# Recognizing a helical face of the ferric uptake regulation protein

How does a small protein grip a surface where a glycine and exposed backbone lie beside an aromatic ring and charges of both signs? This site on the ferric uptake regulation protein from Eubacteriales poses that problem: a binder must cover nonpolar patches while finding partners for the polar groups it takes out of water.

Target sequence: MPKYAEEILAAVTELQQHPTAEQVFLEMKREHPSIALGTVYKHLNGLAEEGLLLRITEQGSPDRYDRTERHDHLICSRCGKIADVHLPDIQSRIEHALGREILSYDLKIRYICPDCRKQEENNAEGGTQ

Starting minibinder, 66 residues: SEEEEFERALEEFLDRAEDILQNVQDEDEMNEEFMRLFREVERRFSPEEQREFKKRFTELLRRLEN

This is the structural model for those sequences.
Amino acid sequence: MPKYAEEILAAVTELQQHPTAEQVFLEMKREHPSIALGTVYKHLNGLAEEGLLLRITEQGSPDRYDRTERHDHLICSRCGKIADVHLPDIQSRIEHALGREILSYDLKIRYICPDCRKQEENNAEGGTQ
Amino acid sequence: SEEEEFERALEEFLDRAEDILQNVQDEDEMNEEFMRLFREVERRFSPEEQREFKKRFTELLRRLEN
């Protein structure tokens, strides 16, 4: 991640009040007095476009930002590499199916990562034993 | 008119913002450029005008990243 992106993401999570860009900026200035507000806007936009933050838009009001409901991990069964994944709406789908609210859930996702997938395809196509 | 002057200044600031986003590759340098730009906006614009600039800046960011 770029220089400030990780800390901006953490600031949104720690504030836990759906902050505006200016509120994130004020928090960032505590440790980074030279940060510009434009830099904060740029990073918040990038994080939202990547799906690492939710952008909450209300007409006539500044955008607010929230962490996604969860950050889940994909674990490669071949190499053990961990990839982050954004899975929106999972809690809502569980609550709909159960007909009640839940407090939390755990999700364990195993897959074969693209690198391992490509290697397995190459070995199979190679045809040697 | 004051509205025409505001619109002209707003477009100049947004053009500068776009140039920074497209032409400055070093993050520390980009931060310095945004610092200068936003300080000028704060000096020249009322709070209401600053809110409009920030709205338009957000729209610019979304356009450039999409």
């Amino acid at each position: 991640m770029p220089k400030y992106a990780e800390e901006i993401l953490a600031a949104v999570t720690e504030l836990q009040q759906h902050p505006t860009a200016e509120q994130v900026f004020l928090e960032m200035k505590r440790e980074h007095p030279s940060i510009a507000l434009g830099t904060v806007y740029k990073h918040l936009n990038g994080l939202a476009e990547e799906g690492l933050l939710l952008r909450i838009t209300e007409q006539g009001s500044p955008d607010r930002y929230d962490r996604t409901e969860r950050h889940d991990h994909l674990i490669c069964s071949r190499c053990g590499k961990i990839a982050d994944v954004h899975l929106p709406d999972i809690q809502s789908r569980i609550e709909h199916a159960l007909g009640r609210e839940i407090l939390s859930y755990d999700l364990k996702i195993r897959y074969i990562c693209p690198d391992c997938r490509k290697q397995e395809e190459n070995n199979a196509e190679g045809g040697t034993q | 008119s004051e509205e025409e002057e505001f619109e002209r200044a707003l477009e100049e600031f947004l053009d500068r913002a776009e140039d920074i986003l497209q032409n400055v590759q070093d993050e520390d340098e980009m931060n310095e450029e945004f610092m200068r730009l936003f300080r000028e906006v704060e000096r020249r614009f009322s709070p209401e005008e600053q809110r409009e600039f920030k709205k338009r800046f957000t729209e610019l960011l979304r356009r450039l990243e999409n």

All structures here are computer models, and every effect on binding is predicted from them rather than measured.

The binder's helix 2 lies across the target's N-terminus, its S34–A36 loop and the start of the helix that follows. The binder's helix 3 meets that target helix from G38 to E49, while L21 of helix 1 touches target K42. Each mutant is built on, and compared with, the best design so far, called the baseline.

## The target's central helix and the loop before it

With L61D+M35N+E65S, the binder is predicted to bind far less readily. In helix 3, L61 lies against target Y41, K42 and N45, whereas aspartate only hydrogen-bonds to N45, and S65 loses touch with target E49. In helix 2, N35 gains a hydrogen bond to the backbone of target S34. Trading leucine's packing for a charge that is costly to desolvate may explain the decline.

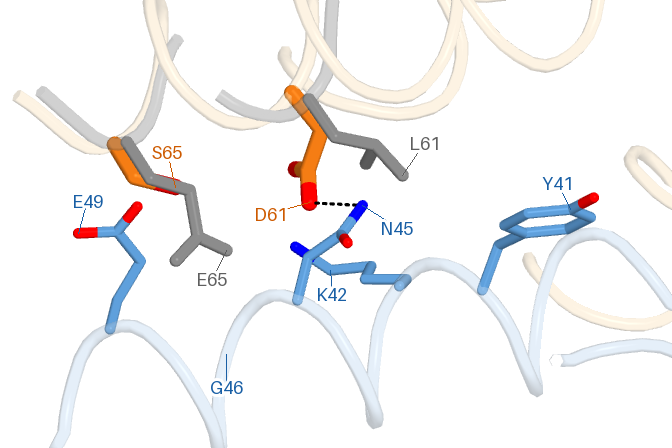
L61D and E65S near target Y41, K42, N45 and E49, with old side chains gray, new ones orange and target residues blue. In every panel, a dashed line is a polar contact in that particular model; the text goes by what most predictions agree on, which may be fewer bonds.

The combination E32D+M35N+T58S+N66Q helps predicted binding and becomes the baseline. Where M35 merely rests on target S34 and A36, asparagine keeps the A36 contact and bonds to the S34 backbone, a natural pairing for an amide and an exposed loop. S58 settles against target Y41, which threonine only grazes. Binder positions 32 and 66 make no lasting contact before or after, so 35 and 58 are the likelier contributors, though neither is tested alone.

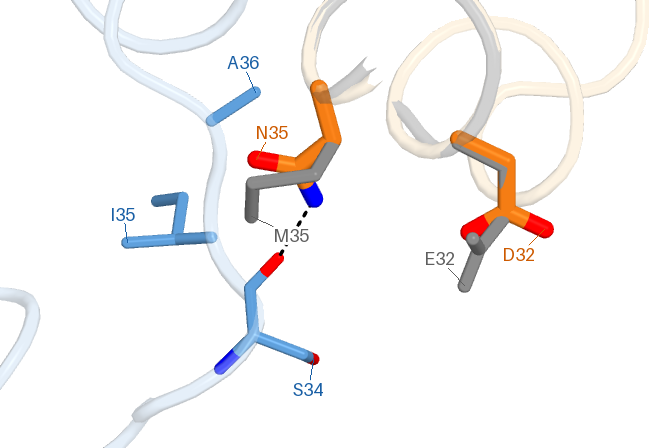
M35N and E32D, shown with target S34, I35 and A36.

The F38A+L61N mutations severely compromise predicted affinity. In helix 2, F38 covers target L37 and G38, and alanine reaches neither. N61 touches target Y41 and hydrogen-bonds to N45 but gives up K42. Lost nonpolar contact on both helices is a plausible cause.

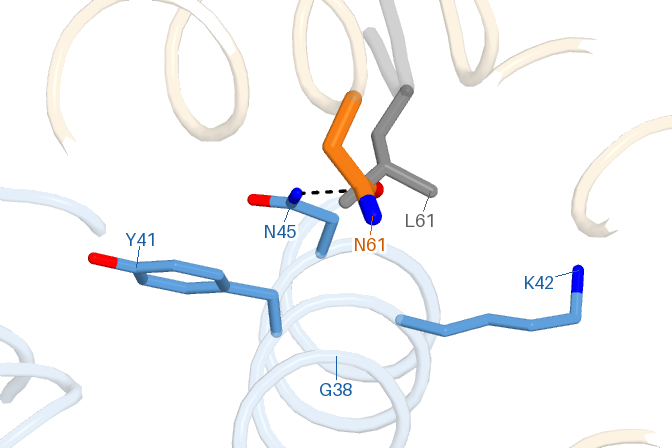
L61N beside target G38, Y41, K42 and N45.

## The glycine patch and its charged borders

If the binder takes on E27N+F38M+F57I+R62E, its engagement is expected to be greatly impaired. In the baseline, E27 hydrogen-bonds to target H43, F38 and F57 both lie against target G38, and R62 forms a salt bridge with target D63. The mutant alters all of these and cannot be placed reliably on the target, so its contacts are unknown.

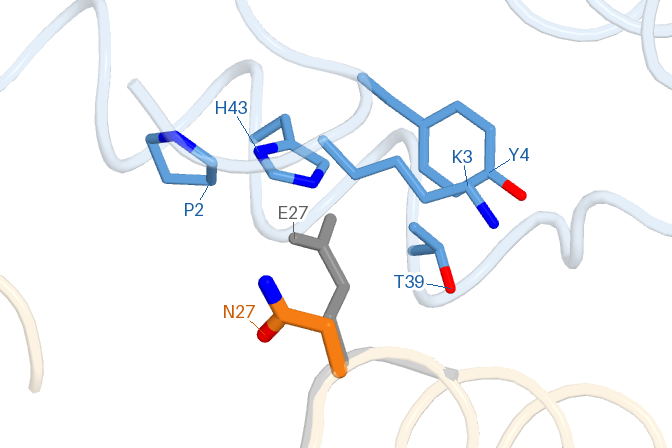
E27N near target P2, K3 and H43, with the mutant laid onto the baseline's pose.

For N35L+K54D+F57W+E65K, predicted binding is sharply down. Again no dependable binding geometry emerges. Chemically, leucine cannot supply the side-chain hydrogen bond from N35 to target S34, and aspartate puts a like charge where K54 pairs with target E22. Tryptophan also enlarges the ring facing target G38 and Y41, and K65 reverses the charge beside target E49.

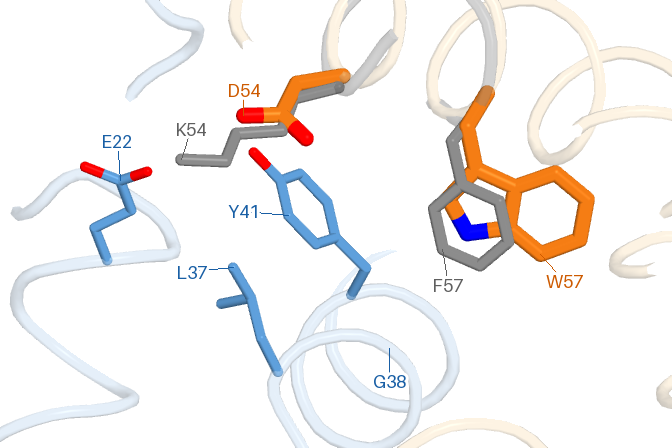
K54D and F57W superimposed on the baseline's pose, with target E22, L37, G38 and Y41.

Carrying F34L+R62F, the binder is modelled to bind much less readily. Leucine at 34, in helix 2, still touches target G38. F62 leans on target E49, escaping arginine's like-charge neighbour, target R55, but forfeiting the salt bridge to D63. Either the lost ring at 34 or the lost ion pair could be responsible.

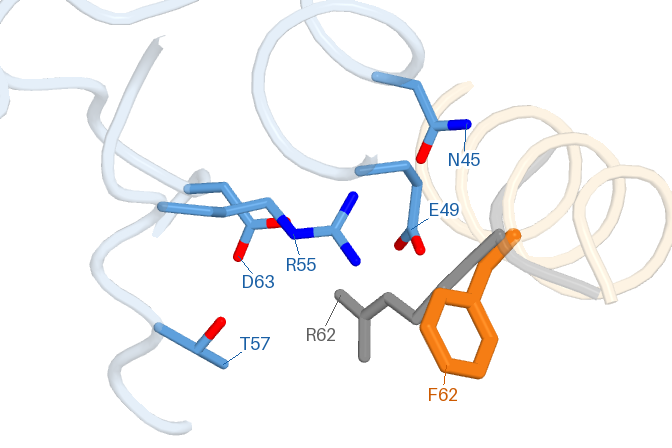
R62F among target N45, E49, R55 and D63.

Together, F34L+N35D+K54M+R62N hurt computed binding badly. L34 keeps its contact with target G38, but D35 loses the bond to the target S34 backbone. M54 retains only packing against target Y41, and N62 hydrogen-bonds to target N45. The salt bridges to target E22 and D63 are both gone, and the new neutral bond apparently cannot compensate.

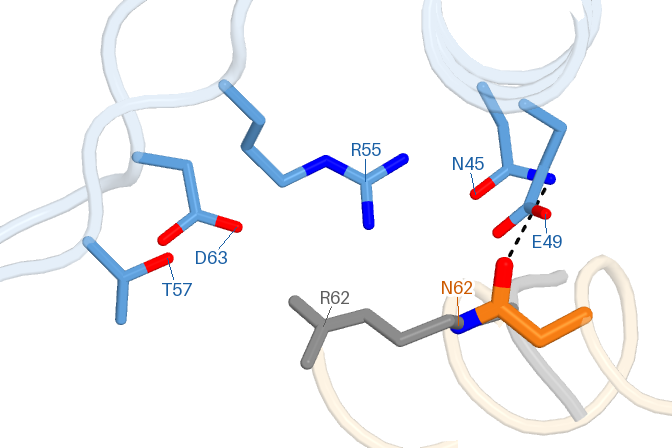
R62N with target N45, E49, R55 and D63.

The Q22R+F34L+K55Q mutations greatly reduce predicted affinity. Binder positions 22 and 55 have no persistent contact in either form, which points suspicion at F34L. Leucine still meets target G38, while the backbone hydrogen bond between binder L61 and target N45 disappears. Glycine leaves the helix backbone exposed, and a flat ring may cover it better than a branched chain does.

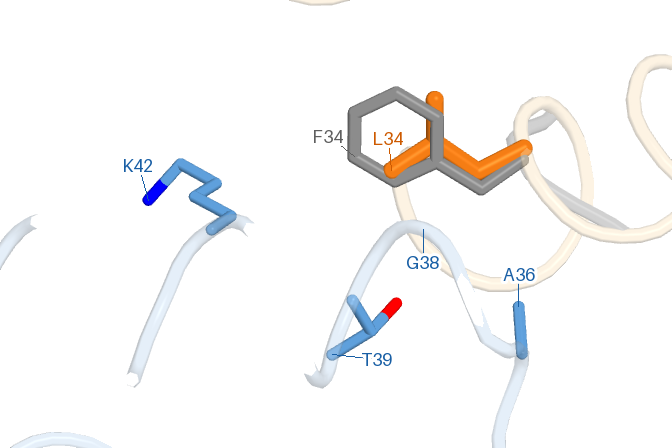
F34L facing target A36, G38, T39 and K42.

Should the binder take on F38W+S58R, engagement is predicted to be strongly impaired. Tryptophan only brushes target G38, where phenylalanine covers both L37 and G38. Arginine keeps serine's contact with target Y41, but the whole binder shifts, suggesting that one or both larger side chains fit poorly.

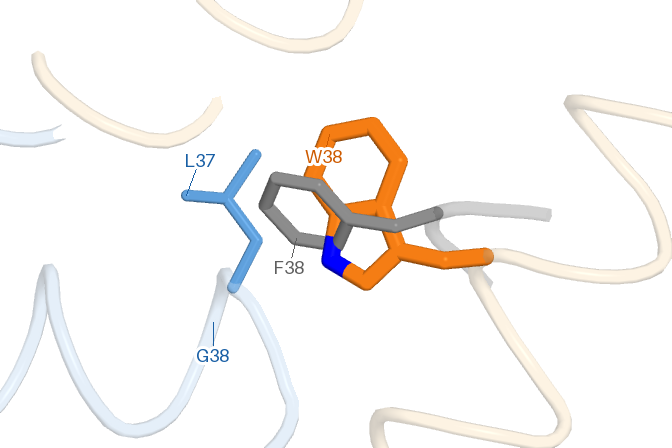
F38W beside target L37 and G38.

## Around the target's Y41, K42 and N45

The prediction for S58Q+L61A+E65D is a steep fall in binding. Q58 keeps target Y41, reaches D63 and hydrogen-bonds to Y65, while binder residue 65 moves from target E49 to N45. A61, however, scarcely reaches target N45 and leaves Y41 and K42 altogether. New contacts at the edge seem unable to repay that loss in the middle.

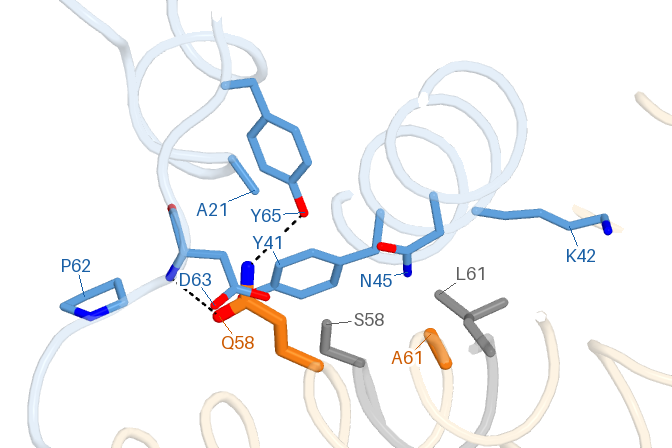
S58Q and L61A with target Y41, K42, N45, D63 and Y65.

With N35T+F57A+L61Y, the binder is expected to bind far less readily. The model finds no trustworthy arrangement for the pair. Alanine removes the ring lying on target G38 and Y41, tyrosine adds bulk beside target K42 and N45, and threonine replaces the amide bonded to target S34. Their separate costs cannot be resolved.

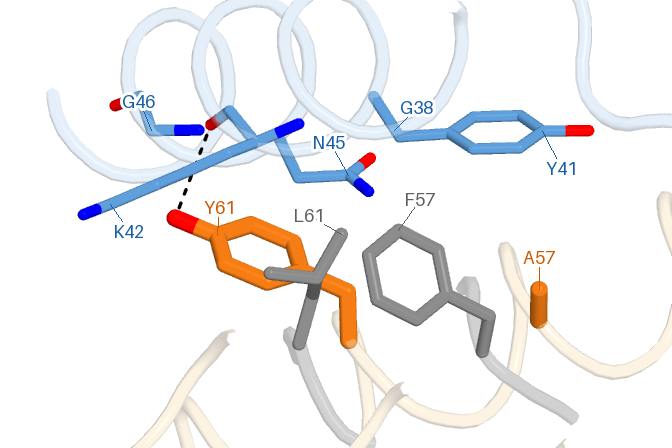
L61Y and F57A near target G38, Y41, K42 and N45.

The set D28Y+F38L+F57H+Q66D hurts predicted binding severely. The mutant's position on the target is uncertain. Binder D28 and Q66 have no stable contacts in the baseline, so the likelier cause is replacing the phenylalanines around target G38 with a smaller aliphatic group and a polar ring.

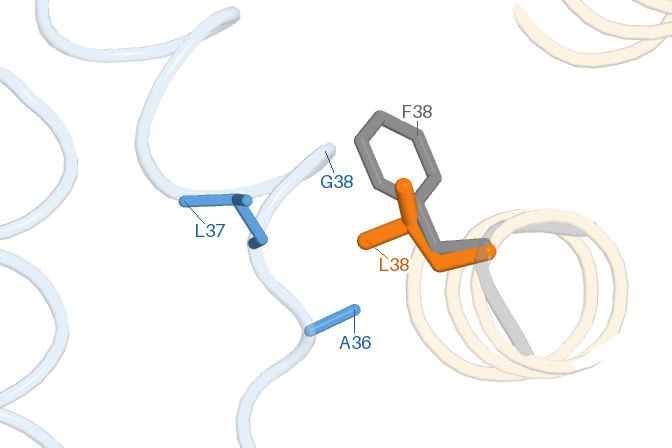
F38L overlaid on the baseline's pose, next to target A36, L37 and G38.

The K55Q+R62K+E65A mutations boost predicted affinity and are carried forward. The contacts at these helix 3 positions do not explain why. Residue 55 stays off the target, K62 keeps arginine's salt bridge to target D63 and its closeness to target R55, and A65 still touches target E49. One reasonable inference is that alanine relieves repulsion between two glutamates.

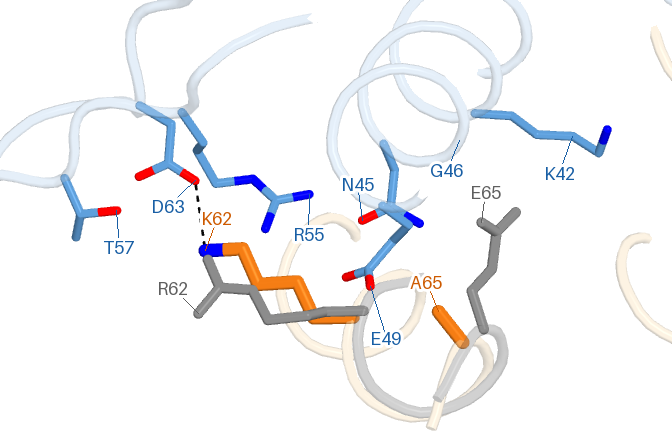
R62K and E65A with target N45, E49, R55 and D63.

If the binder adopts M30Q+L61T, its engagement is predicted to be enhanced, and this mutant becomes the baseline. In helix 2, Q30 preserves methionine's packing against target K42 and adds a hydrogen bond to it. T61 gives up leucine's contact with target Y41 but holds K42 and hydrogen-bonds to N45, which now also bonds with binder S58. Both new side chains combine carbon surface with a polar group, which may suit this partly polar stretch.

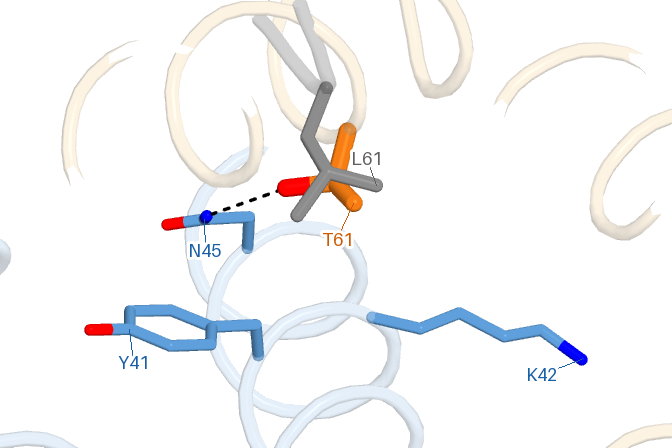
L61T against target Y41, K42 and N45.

## From the target's N-terminus across the site

For E27W+T61D, computed binding is down by a wide margin. Tryptophan spreads over target P2, K3, T39, K42 and H43 but sacrifices glutamate's hydrogen bonds to H43 and the K3 backbone. D61 retains target K42 and N45, yet binder S58 loses its bonds to N45 and A65 leaves target E49. Broader contact appears to be a poor exchange for these directed interactions.

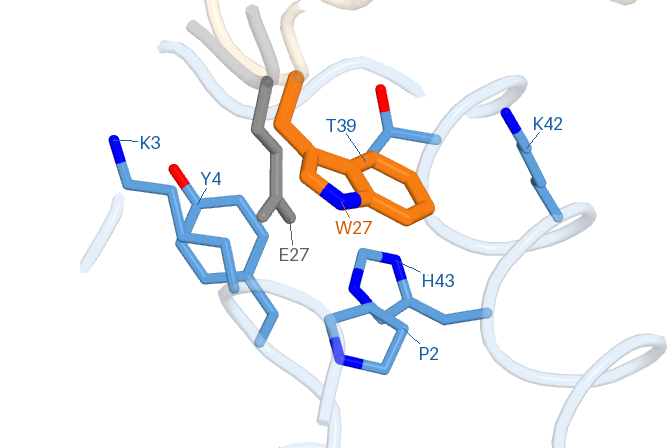
E27W among target P2, K3, Y4, T39, K42 and H43.

Bearing F34W+K54R, the binder is predicted to bind less readily. W34 adds target A36 to the existing G38 and T39 contacts, and R54 keeps the salt bridge to target E22 while also reaching Y41. These contacts offer no clear reason for the decline.

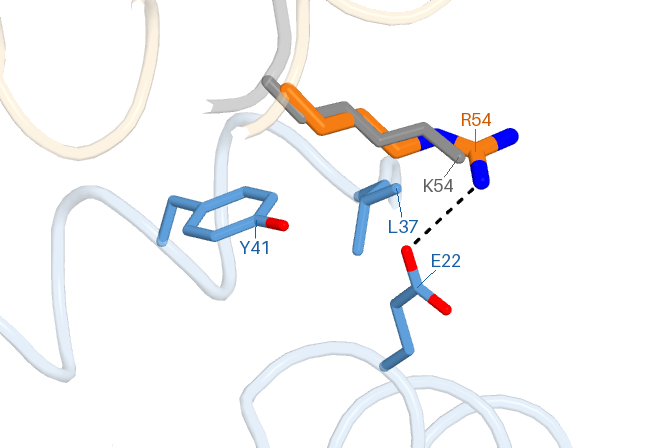
K54R near target E22, L37 and Y41.

In combination, F34T+F38S+K62Q hurt modelled binding. T34 keeps target G38 and exchanges T39 for A36, while S38 loses hold of target L37 and G38. Q62 avoids the like charge of target R55 but reduces the D63 salt bridge to a hydrogen bond. Less aromatic cover and weaker charge pairing may both contribute.

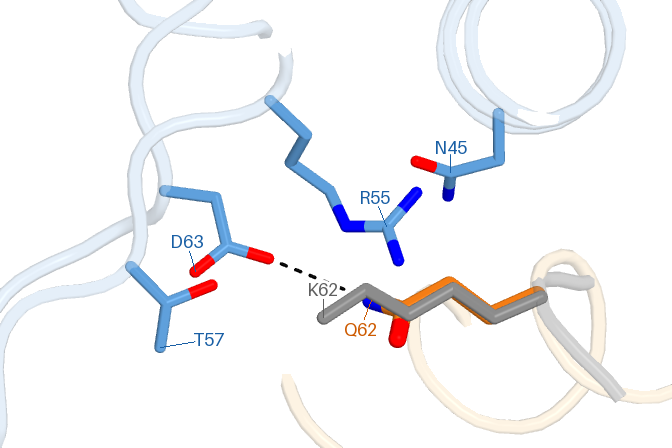
K62Q with target N45, R55, T57 and D63.

The L21F+K54F+A65F mutations heavily compromise predicted affinity. F21 touches target K42 as leucine does, and F54 keeps target L37 but loses the E22 salt bridge. F65 extends from target E49 to G46 and K42, while binder Q30 and T61 stop packing against that lysine. The added rings may displace useful contacts, compounding the lost ion pair.

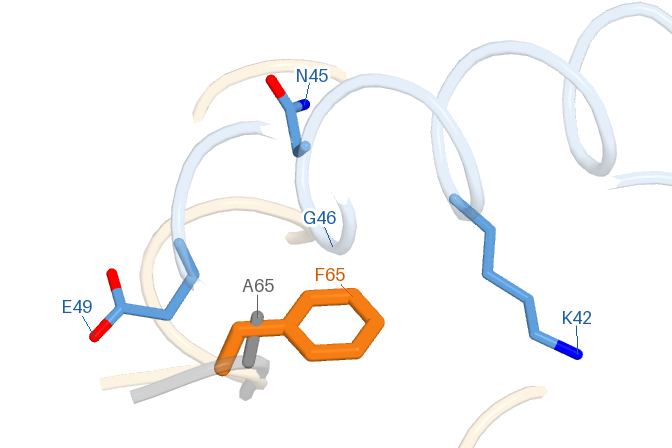
A65F beside target K42, N45, G46 and E49.

If the binder takes on Q30M+N31Q+F34H, engagement is expected to suffer greatly. No reliable complex results. In the baseline, N31 of helix 2 hydrogen-bonds to target T39 and the backbone of S34 and A36, a network that an extra methylene could misalign. The mutant also removes the amide bonded to target K42 and puts a polar ring in place of the one covering G38 and T39, so the cause remains open.

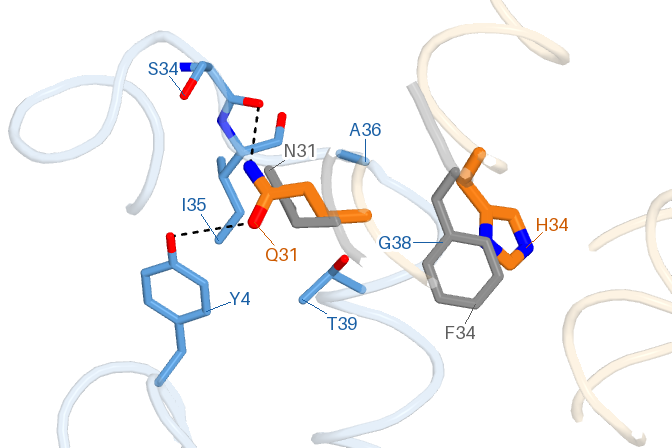
N31Q and F34H with target S34, I35, A36, G38 and T39.

## The interface as a whole

The best design combines E32D+M35N+T58S+N66Q, K55Q+R62K+E65A and M30Q+L61T. Its predicted binding is far better than that of the starting design, and its interface is modelled with confidence.

Final sequence: SEEEEFERALEEFLDRAEDILQNVQDEDEQNDEFNRLFREVERRFSPEEQREFKQRFSELTKRLAQ

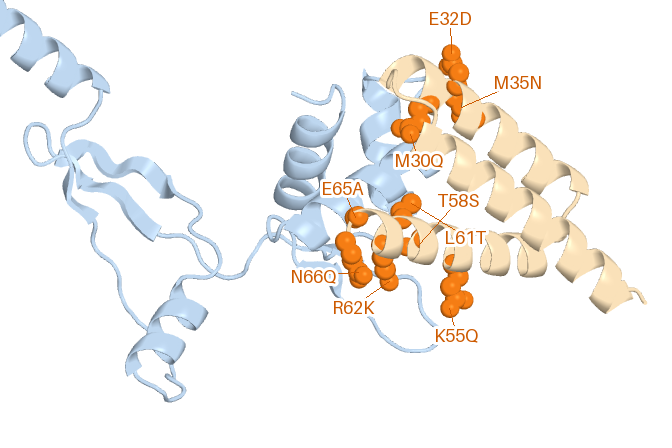
The final complex, with the target pale blue, the binder pale orange and side chains that differ from the start as orange spheres.

Because the mutations come in groups, preferences at single positions are inferences. The predictions favor phenylalanines at binder positions 34, 38 and 57, surrounding target G38. Every mutant that alters one fares worse, and none that alters F57 yields a reliable complex.

Around those rings, they favor polar side chains matched to specific partners: E27 for the target's K3 backbone and H43, N31 and N35 for its S34–A36 loop, Q30 for its K42, and S58 and T61 for its N45. Lysines at binder positions 54 and 62 pair with target E22 and D63, and a small, neutral alanine at 65 suits the space beside target E49.

The predictions argue against breaking those salt bridges, placing aspartate, asparagine, alanine or tyrosine at binder position 61, and adding bulky aromatics simply to touch more of the target.